A tryptophan on one of the target's helices marks this binding site, where methionine, leucine and tyrosine side chains form a hydrophobic patch with charged residues nearby. The target is a winged helix family transcriptional regulator from Erysipelotrichaceae, and the binder is a nanobody. Every structure here is computed, and every change in binding is a prediction rather than a measurement.

Target sequence: MMTNYPSKSRYVALEGAIVYDSQTQTIRTPKTIVALTPSERRIVRRLVENQGEVVSREQLMLDLWNTSEYIGEGTLTTHISRLRRKLKRQIGCGLIQTVKGKGYKLPKR

Starting nanobody: QVQLQESGGGLVQPGGSLRLSCAASGSVSSISLMGWYRQTPGNQRELVATILPSGSAEYADSLKGRFTISRENAENTVYLQMNSLKPEDTAIYYCKYMQKVSGSSTAAYWGQGTQVTVSS

Predicted complex (target, then binder):
């Protein structure tokens, strides 16, 4: 009989040697720890929680509803694009895929 | 439980205007996304526009500036101003309300729909 197995782990494998640390809300490689802004943390957390699945634009907008970066600095598309560029620059991989007309996802490893 | 009351639909000539409204009541939250979707027979519902409490709004690419979404937060009411209406805007328009419930959980609610008919 199966015991009650935890549904979450602290470290989530992303691509290659890249992991997400759910306790610190950072993205890590063996050489680099990427710090995330409040808006970036909310985007990444939602995507990781649904890894392999499309997260709708509406869900991400609701997650960002009161962050100063979102209110002051344009659309969800802009924030995703900036985050993707930041990740590519710091760890060599943008990670986040756009699913045209639907939303965004983090692929399964 | 959240209840949605839609109004403002009807019959209009091409080039005309309509204003839809949708009031949310019951267990509503200040942390909510409100929006409008529309559906024609044989097709999936499609996004028209969504709006956050801050006033930040997003529109379907096809709007071309003819539709404007707004909200009155104190009354939990969302509006869709539709101008320069065309026969292809004929559809059932649905109000959607999404809110955080707890933690990462959300709940979504749909109105019953209101018919907009643009007859040539």
């Amino acid at each position: 009989m199966m015991t009650n197995y935890p549904s979450k782990s602290r470290y989530v494998a992303l691509e290659g040697a890249i992991v997400y640390d759910s306790q610190t809300q950072t993205i890590r490689t063996p050489k680099t720890i990427v710090a995330l802004t409040p808006s970036e943390r909310r985007i990444v957390r939602r995507l990781v929680e649904n890894q392999g699945e499309v997260v709708s634009r509406e869900q991400l907008m609701l997650d960002l509803w009161n962050t100063s970066e979102y209110i002051g600095e344009g659309t969800l598309t802009t924030h995703i694009s900036r985050l993707r560029r930041k990740l590519k620059r710091q760890i060599g991989c943008g990670l986040i895929q756009t699913v045209k007309g639907k939303g965004y996802k983090l692929p399964k490893r | 439980q959240v209840q949605l009351q839609e109004s403002g639909g009807g019959l209009v000539q091409p080039g005309g205007s309509l204003r839809l409204s949708c009031a949310a009541s019951g267990s509503v939250s200040s942390i909510s996304l409100m929006g409008w979707y529309r559906q024609t027979p044989g097709n999936q519902r499609e996004l028209v526009a969504t709006i956050l409490p801050s006033g930040s709004a997003e529109y379907a690419d096809s709007l071309k500036g003819r539709f404007t979404i707004s909200r009155e937060n104190a009354e939990n009411t969302v509006y869709l101003q539709m101008n320069s209406l065309k026969p292809e805007d004929t559809a059932i328009y649905y109000c959607k309300y999404m809110q955080k419930v707890s933690g990462s959980s959300t709940a979504a609610y749909w109105g019953q729909g209101t018919q907009v008919t643009v007859s040539s």

Residues are numbered sequentially along each chain, with no antibody scheme. In the starting model, the nanobody's Ile31 and Leu52 lie against that tryptophan, Trp65, while its CDR3 loop covers the target's Leu62. Both chains have a Glu58, and the target's accepts a hydrogen bond from Tyr37 in the nanobody framework. Each mutant is built on the baseline, meaning the best design so far, and compared with it.

L52F, in CDR2, comes out far behind the starting design in the prediction. The leucine nestles against Met61, Trp65 and Tyr70 of the target, whereas the phenylalanine mutant cannot be placed on the target with confidence. A rigid ring may be too bulky for this space, even though it is also hydrophobic.

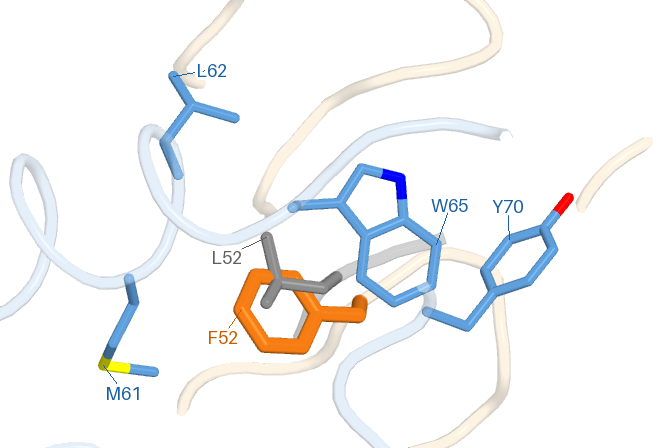
L52F, with the old side chain in gray, the new one in orange and the target's Met61, Leu62, Trp65 and Tyr70 in blue. Throughout, dashed lines are the polar contacts of just the one model drawn; the text follows the consensus of the predictions, so the two can differ.

E58S/M98N/S104T also falls far behind. In the baseline, the nanobody's Glu58 forms a salt bridge with target Arg57, touches Met61 and hydrogen bonds to Tyr70 and the Leu76 backbone. In CDR3, Met98 rests on target Glu58 and Leu62, and the Ser104 backbone bonds to target Arg46. Giving up both a charge pair and a hydrophobic contact could be costly, but the mutant has no reliable pose and no single mutation can be blamed.

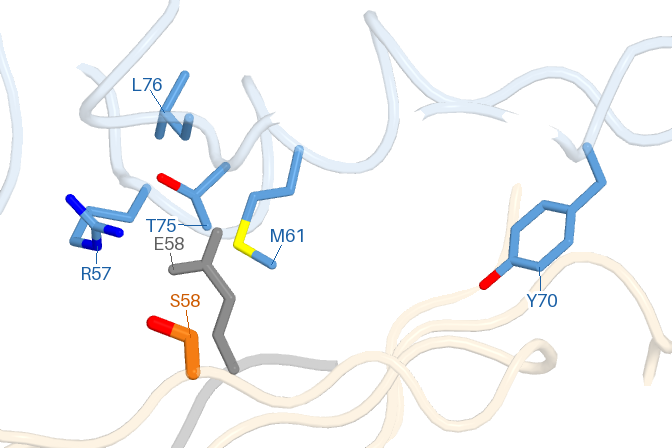
E58S beside the target's Arg57, Met61, Tyr70 and Leu76.

The prediction puts L52E far behind, again without a convincing bound structure. Glutamate would bring a charge to the spot where leucine meets the target's Met61, Trp65 and Tyr70. Stripping water from a carboxylate is expensive, and these neighbors probably offer little in return.

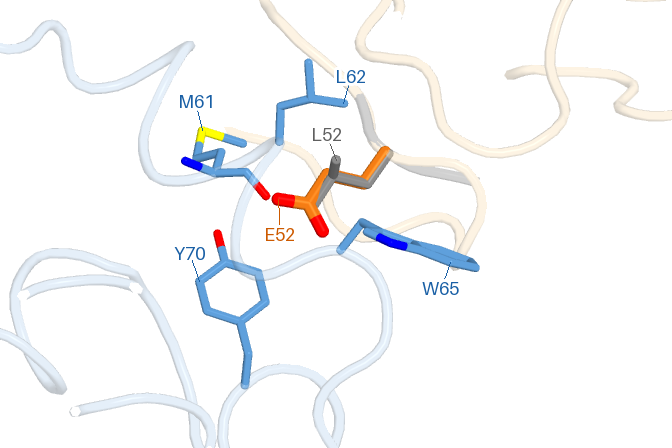
L52E laid onto the earlier design's pose, among target Met61, Leu62, Trp65 and Tyr70.

L33R/S56N/S104K changes all three CDRs and ends up far behind. Beforehand, Leu33 leans on the target's Glu58, Ser56 grazes its Tyr70 and Ser104 bonds through the backbone to its Arg46. The mutant's placement is too uncertain to read new contacts. Arginine might crowd position 33, or Arg46 might repel the lysine, but neither effect is isolated.

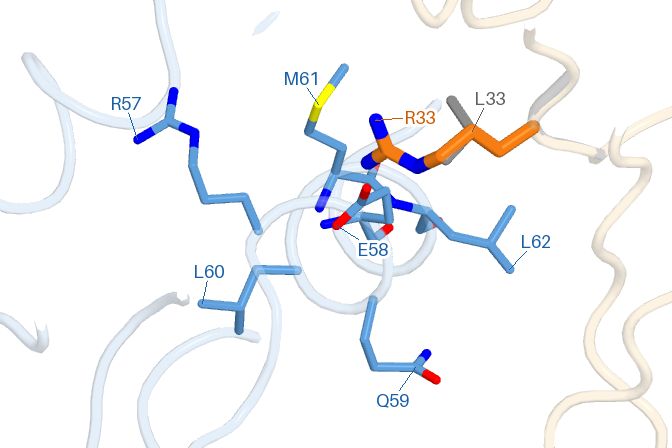
L33R overlaid on the earlier design's pose, next to target residues Arg57 through Leu62.

S56N alone comes out ahead in the prediction. Where serine only brushes the target's Tyr70, asparagine packs against it and hydrogen bonds to its backbone. The longer side chain seems to bring a polar group within reach of the main chain. This CDR2 mutation joins the baseline.

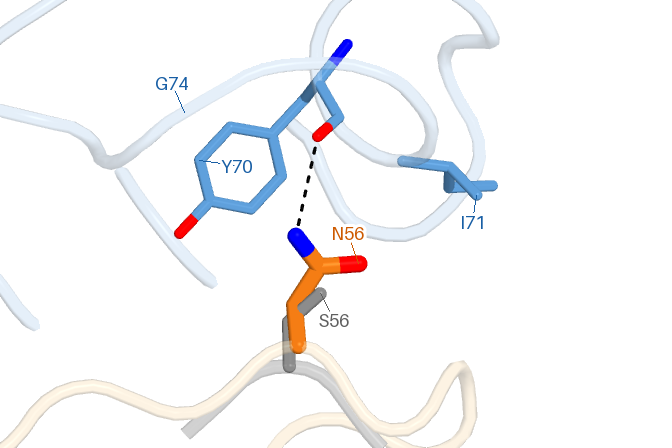
S56N with the target's Tyr70, Ile71 and Gly74.

With S104A, the design drops behind the new baseline. The hydrogen bond to target Arg46 survives, since it uses the nanobody's backbone, but nearby Thr106 loses its contact with target Leu62. The serine hydroxyl may help shape CDR3, although the contacts do not show this directly.

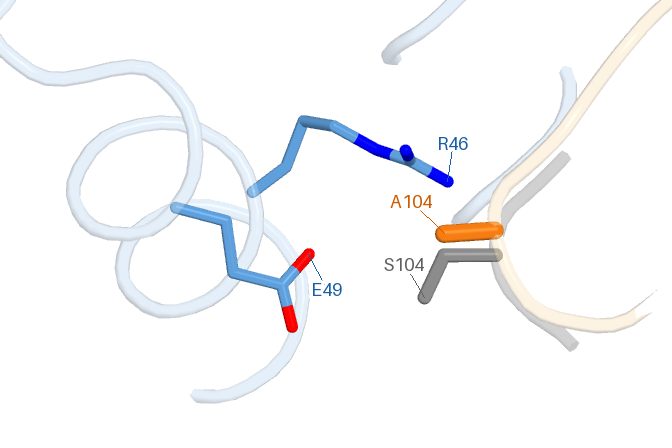
S104A near the target's Arg46 and Glu49.

I31V/S32T/N56E lands far behind. It shortens the CDR1 residue resting on target Trp65, alters a neighbor that skims target Leu62 and replaces the asparagine bonded to target Tyr70. No dependable pose emerges. Glutamate's side chain cannot donate a hydrogen bond as asparagine's can, which is one possible cause among several.

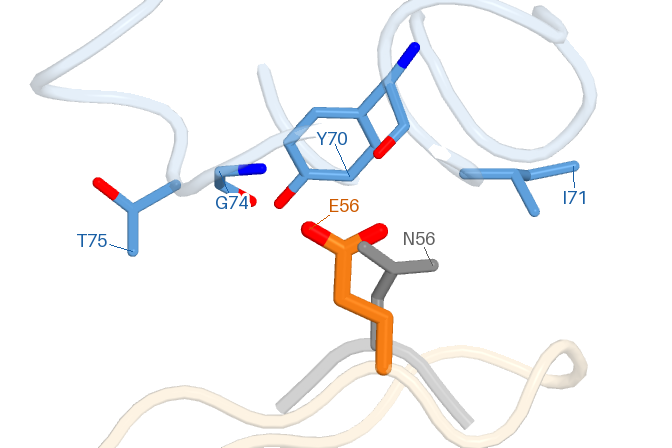
N56E placed on the earlier design's pose, by target Tyr70, Ile71, Gly74 and Thr75.

G103W, in CDR3, moves ahead in the prediction. Glycine has no lasting contact with the target, but tryptophan lies against its Arg42, Arg45, Arg46 and Asp63, hydrogen bonds to Glu49 and makes a backbone hydrogen bond to Arg46. An indole plausibly suits this patch because its electron-rich face attracts arginines while its NH can bond to a carboxylate. The mutation is kept, although Ser54 loosens from target Ile71 and Thr106 from target Leu62.

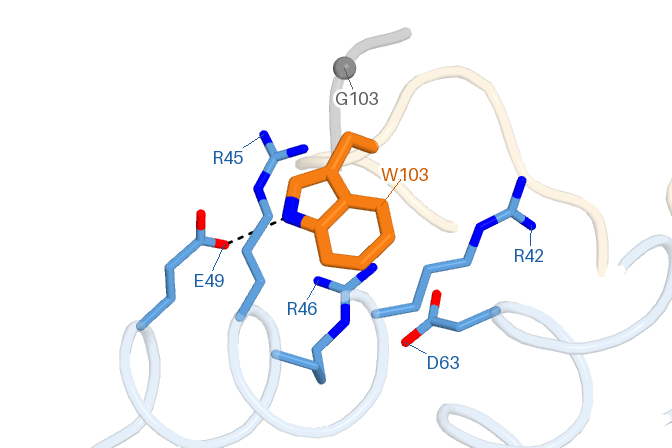
G103W among the target's Arg42, Arg45, Arg46, Glu49 and Asp63.

S54Y/M98F/K100R comes out far behind this baseline. Tyr54 meets target Thr67 and Ser68, where serine grazed Trp65 and Ile71. Phe98 adds target Gln59 to methionine's contacts, and Arg100 keeps the salt bridge that lysine now makes with target Asp63. Meanwhile, both Leu52 and Asn56 lose hold of target Tyr70. That suggests a displaced CDR2, without revealing which mutation moves it.

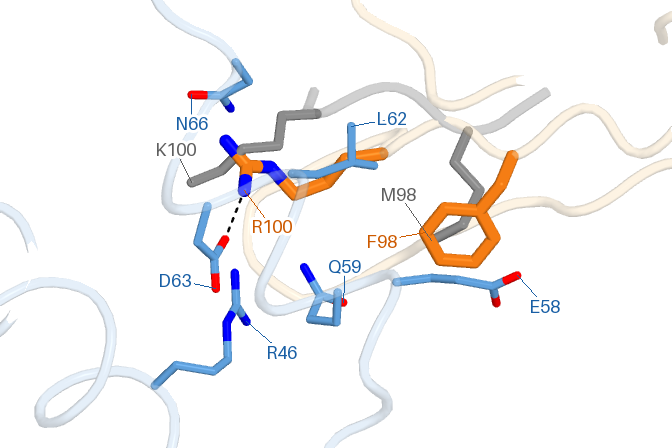
K100R and M98F with the target's Arg46, Glu58, Gln59, Leu62 and Asp63.

W103R falls behind in the prediction. Tryptophan's packing and both of its hydrogen bonds disappear, leaving a positive charge near the target's Arg45. Size alone is apparently not enough here, and the arginine-rich surface seems to prefer a neutral ring.

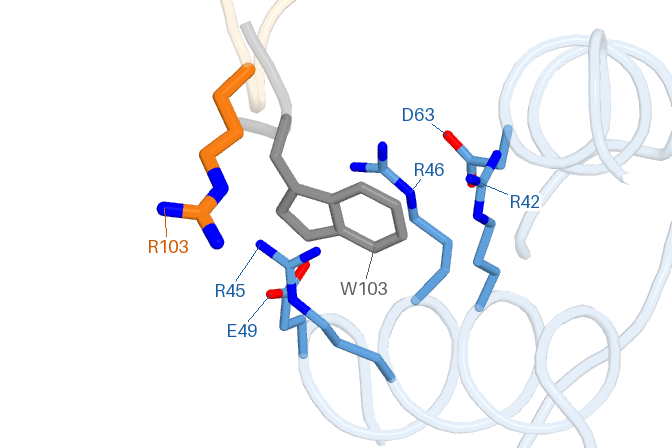
W103R facing target Arg42, Arg45, Arg46, Glu49 and Asp63.

M98F/K100R/A108E, all within CDR3, finishes behind as well. Phe98 again reaches the target's Gln59, while Arg100 gains a bond to that residue's backbone and a contact with target Leu62. Position 108 stays clear of the target either way. Despite the additions, Thr106 loses its hydrogen bond to Gln59, so the larger side chains may be disturbing an existing fit.

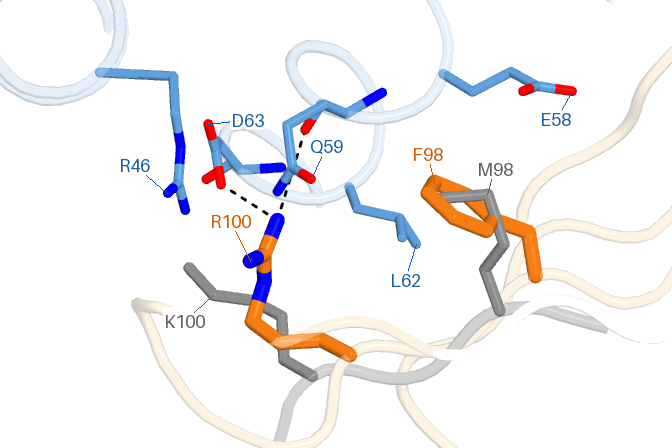
K100R and M98F alongside target Arg46, Glu58, Gln59, Leu62 and Asp63.

S32N/S54Y/K100R comes out about level with the baseline. This time Tyr54 settles against the target's Trp65, Asn66 and Ile71, and Arg100 adds packing on its Leu62. Asn32, like serine, hardly reaches Leu62. The extra contacts bring no clear predicted gain, and the mutations are not kept.

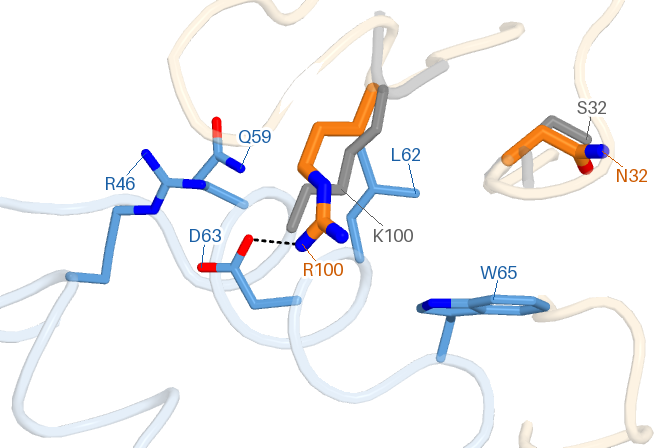
K100R and S32N with the target's Arg46, Gln59, Leu62, Asp63 and Trp65.

K100R by itself leaves the prediction essentially unchanged. Both side chains pair with target Asp63 and sit near the like charge of target Arg46. Arginine also touches target Leu62, but the nanobody's Pro53 slips off Trp65, which may amount to an even trade.

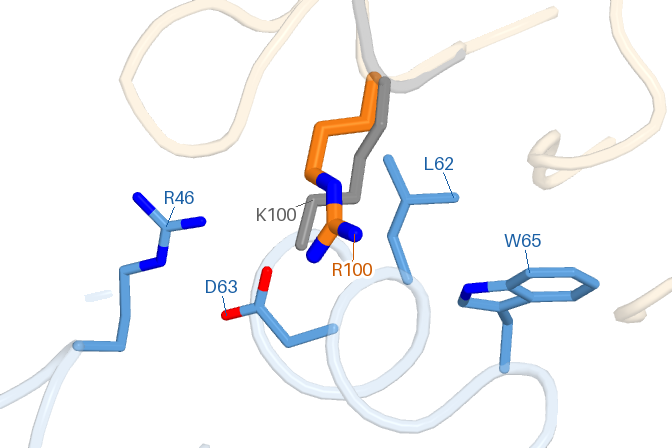
K100R near the target's Arg46, Leu62, Asp63 and Trp65.

S32A/T50V/L52A roughly ties with the baseline. Of leucine's target partners, now Met61, Leu62, Trp65 and Tyr70, Ala52 retains only Trp65. However, Val50 and Leu33 close in on Met61, Ile31 shifts from Trp65 to target Asn66 and Thr67, and Ala32 remains peripheral. This repacking may compensate for the smaller side chain, so leucine is replaceable at position 52, at least in this company.

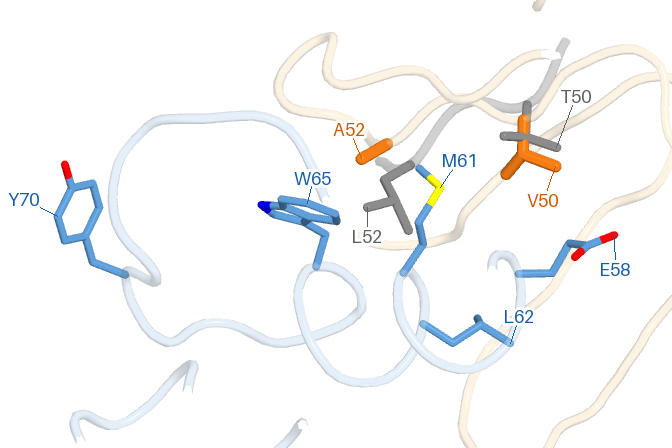
L52A and T50V beside target Glu58, Met61, Leu62, Trp65 and Tyr70.

On its own, S54Y comes out neither ahead nor behind. Tyrosine turns serine's glancing contacts into packing against the target's Trp65, Asn66 and Ile71, while neighboring Pro53 in CDR2 loses Trp65. Covering more of the target does not automatically improve predicted binding.

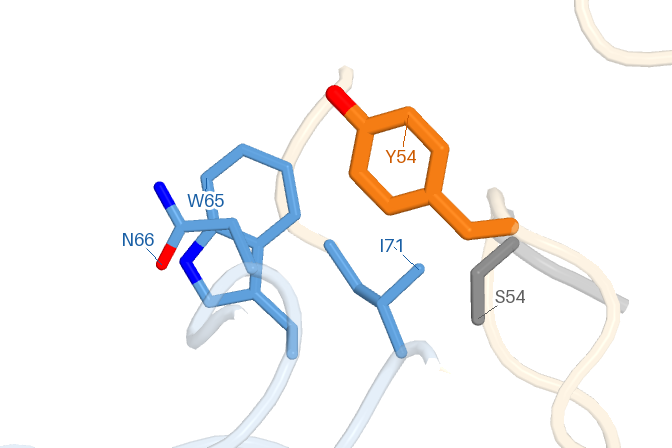
S54Y with the target's Trp65, Asn66 and Ile71.

S32K also draws level in the prediction. Lysine, like serine, only skims the target's Leu62, and Pro53 again parts from Trp65. That a long, charged side chain makes so little difference suggests it has room to point toward solvent. The baseline remains S56N/G103W.

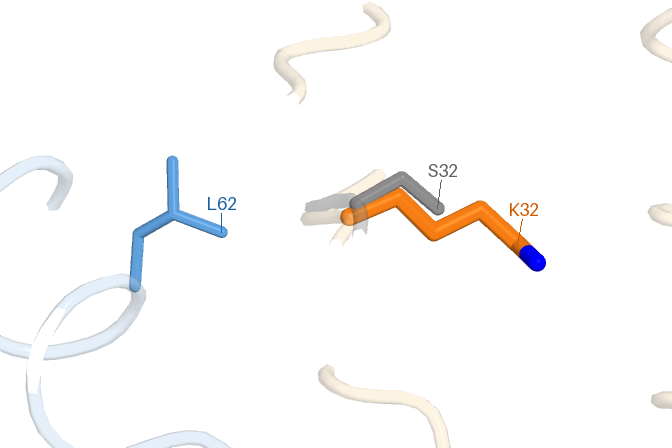
S32K next to the target's Leu62.

S54Y/A57H/K100R comes out ahead, and all three mutations enter the baseline. Tyr54 covers the target's Trp65, Asn66 and Ile71, and His57 brushes its Gly74, where alanine had no steady contact. Arg100 rests on target Leu62 but loses the Asp63 salt bridge. Elsewhere, Leu33 gains target Met61 and Met98 gains target Gln59. Since S54Y and K100R are each neutral alone, the gain may come from His57 or from the combination. The histidine's faint contact does not explain it.

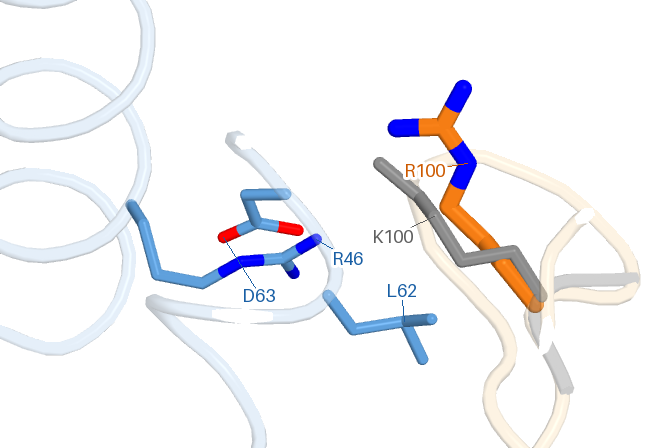
K100R with target Arg46, Leu62 and Asp63.

S32G sends the design far behind in the prediction. Serine's own contact with target Leu62 is marginal, and glycine has none, but the effects spread: Ile31 moves from target Trp65 to Asn66, and Leu52 loses target Leu62 and Tyr70. Given that lysine is tolerated here, as are asparagine and alanine in combinations, glycine's flexibility probably unsettles CDR1 and its neighbors.

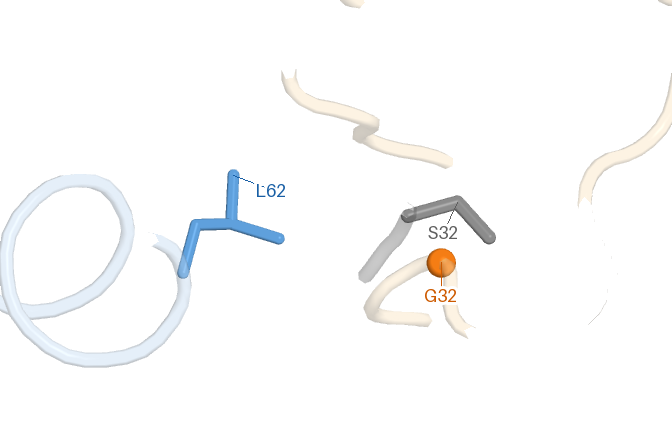
S32G beside the target's Leu62.

Y54E comes out behind the baseline. Glutamate keeps the contact with target Ile71 but gives up Trp65 and Asn66, while Leu52 also loses Trp65 and Leu33 loses target Met61. Serine does about as well as tyrosine in an earlier baseline, so the trouble may be a charge beside the hydrophobic patch as much as the missing ring.

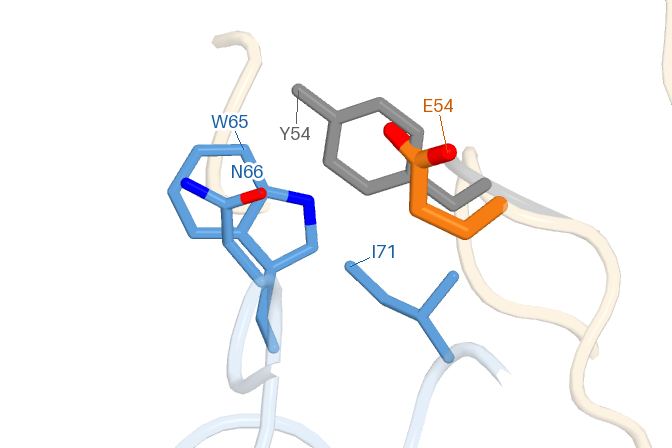
Y54E near the target's Trp65, Asn66 and Ile71.

The best design overall carries S54Y/S56N/A57H/K100R/G103W. It comes out far ahead of the starting nanobody in the prediction, with a confidently modelled interface.

Final nanobody: QVQLQESGGGLVQPGGSLRLSCAASGSVSSISLMGWYRQTPGNQRELVATILPYGNHEYADSLKGRFTISRENAENTVYLQMNSLKPEDTAIYYCKYMQRVSWSSTAAYWGQGTQVTVSS

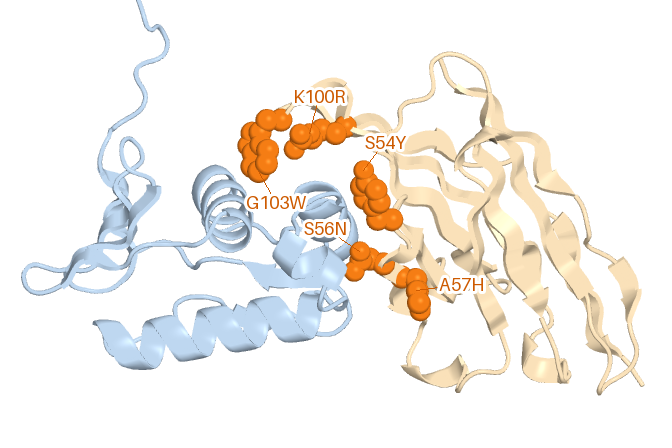
The whole final complex, with the target in pale blue, the nanobody in pale orange and the side chains that differ from the start as orange spheres.

Against this target, the predictions favor a binder that covers Met61, Leu62, Trp65 and Tyr70 with moderately sized hydrophobic side chains, supplied here by Ile31, Leu33, Leu52 and Met98. Polar contacts surround that core: the nanobody's Glu58 pairs with target Arg57, Tyr37 bonds to target Glu58, and Thr106 bonds to target Gln59. The clearest predicted gains come from an asparagine at 56, reaching the backbone of target Tyr70, and a tryptophan at 103, lying across the target's arginine cluster and bonding to its Glu49. Tyrosine at 54 and arginine at 100 are tolerated singly, and come out ahead only together with histidine at 57.

The predictions disfavor phenylalanine or glutamate at nanobody position 52, glutamate at 54 and arginine at 103. Phenylalanine at 98 is suspect, though it never appears alone. They also argue against glycine at 32 and alanine at 104, two places where a side chain that does little at the interface may still hold its loop in shape.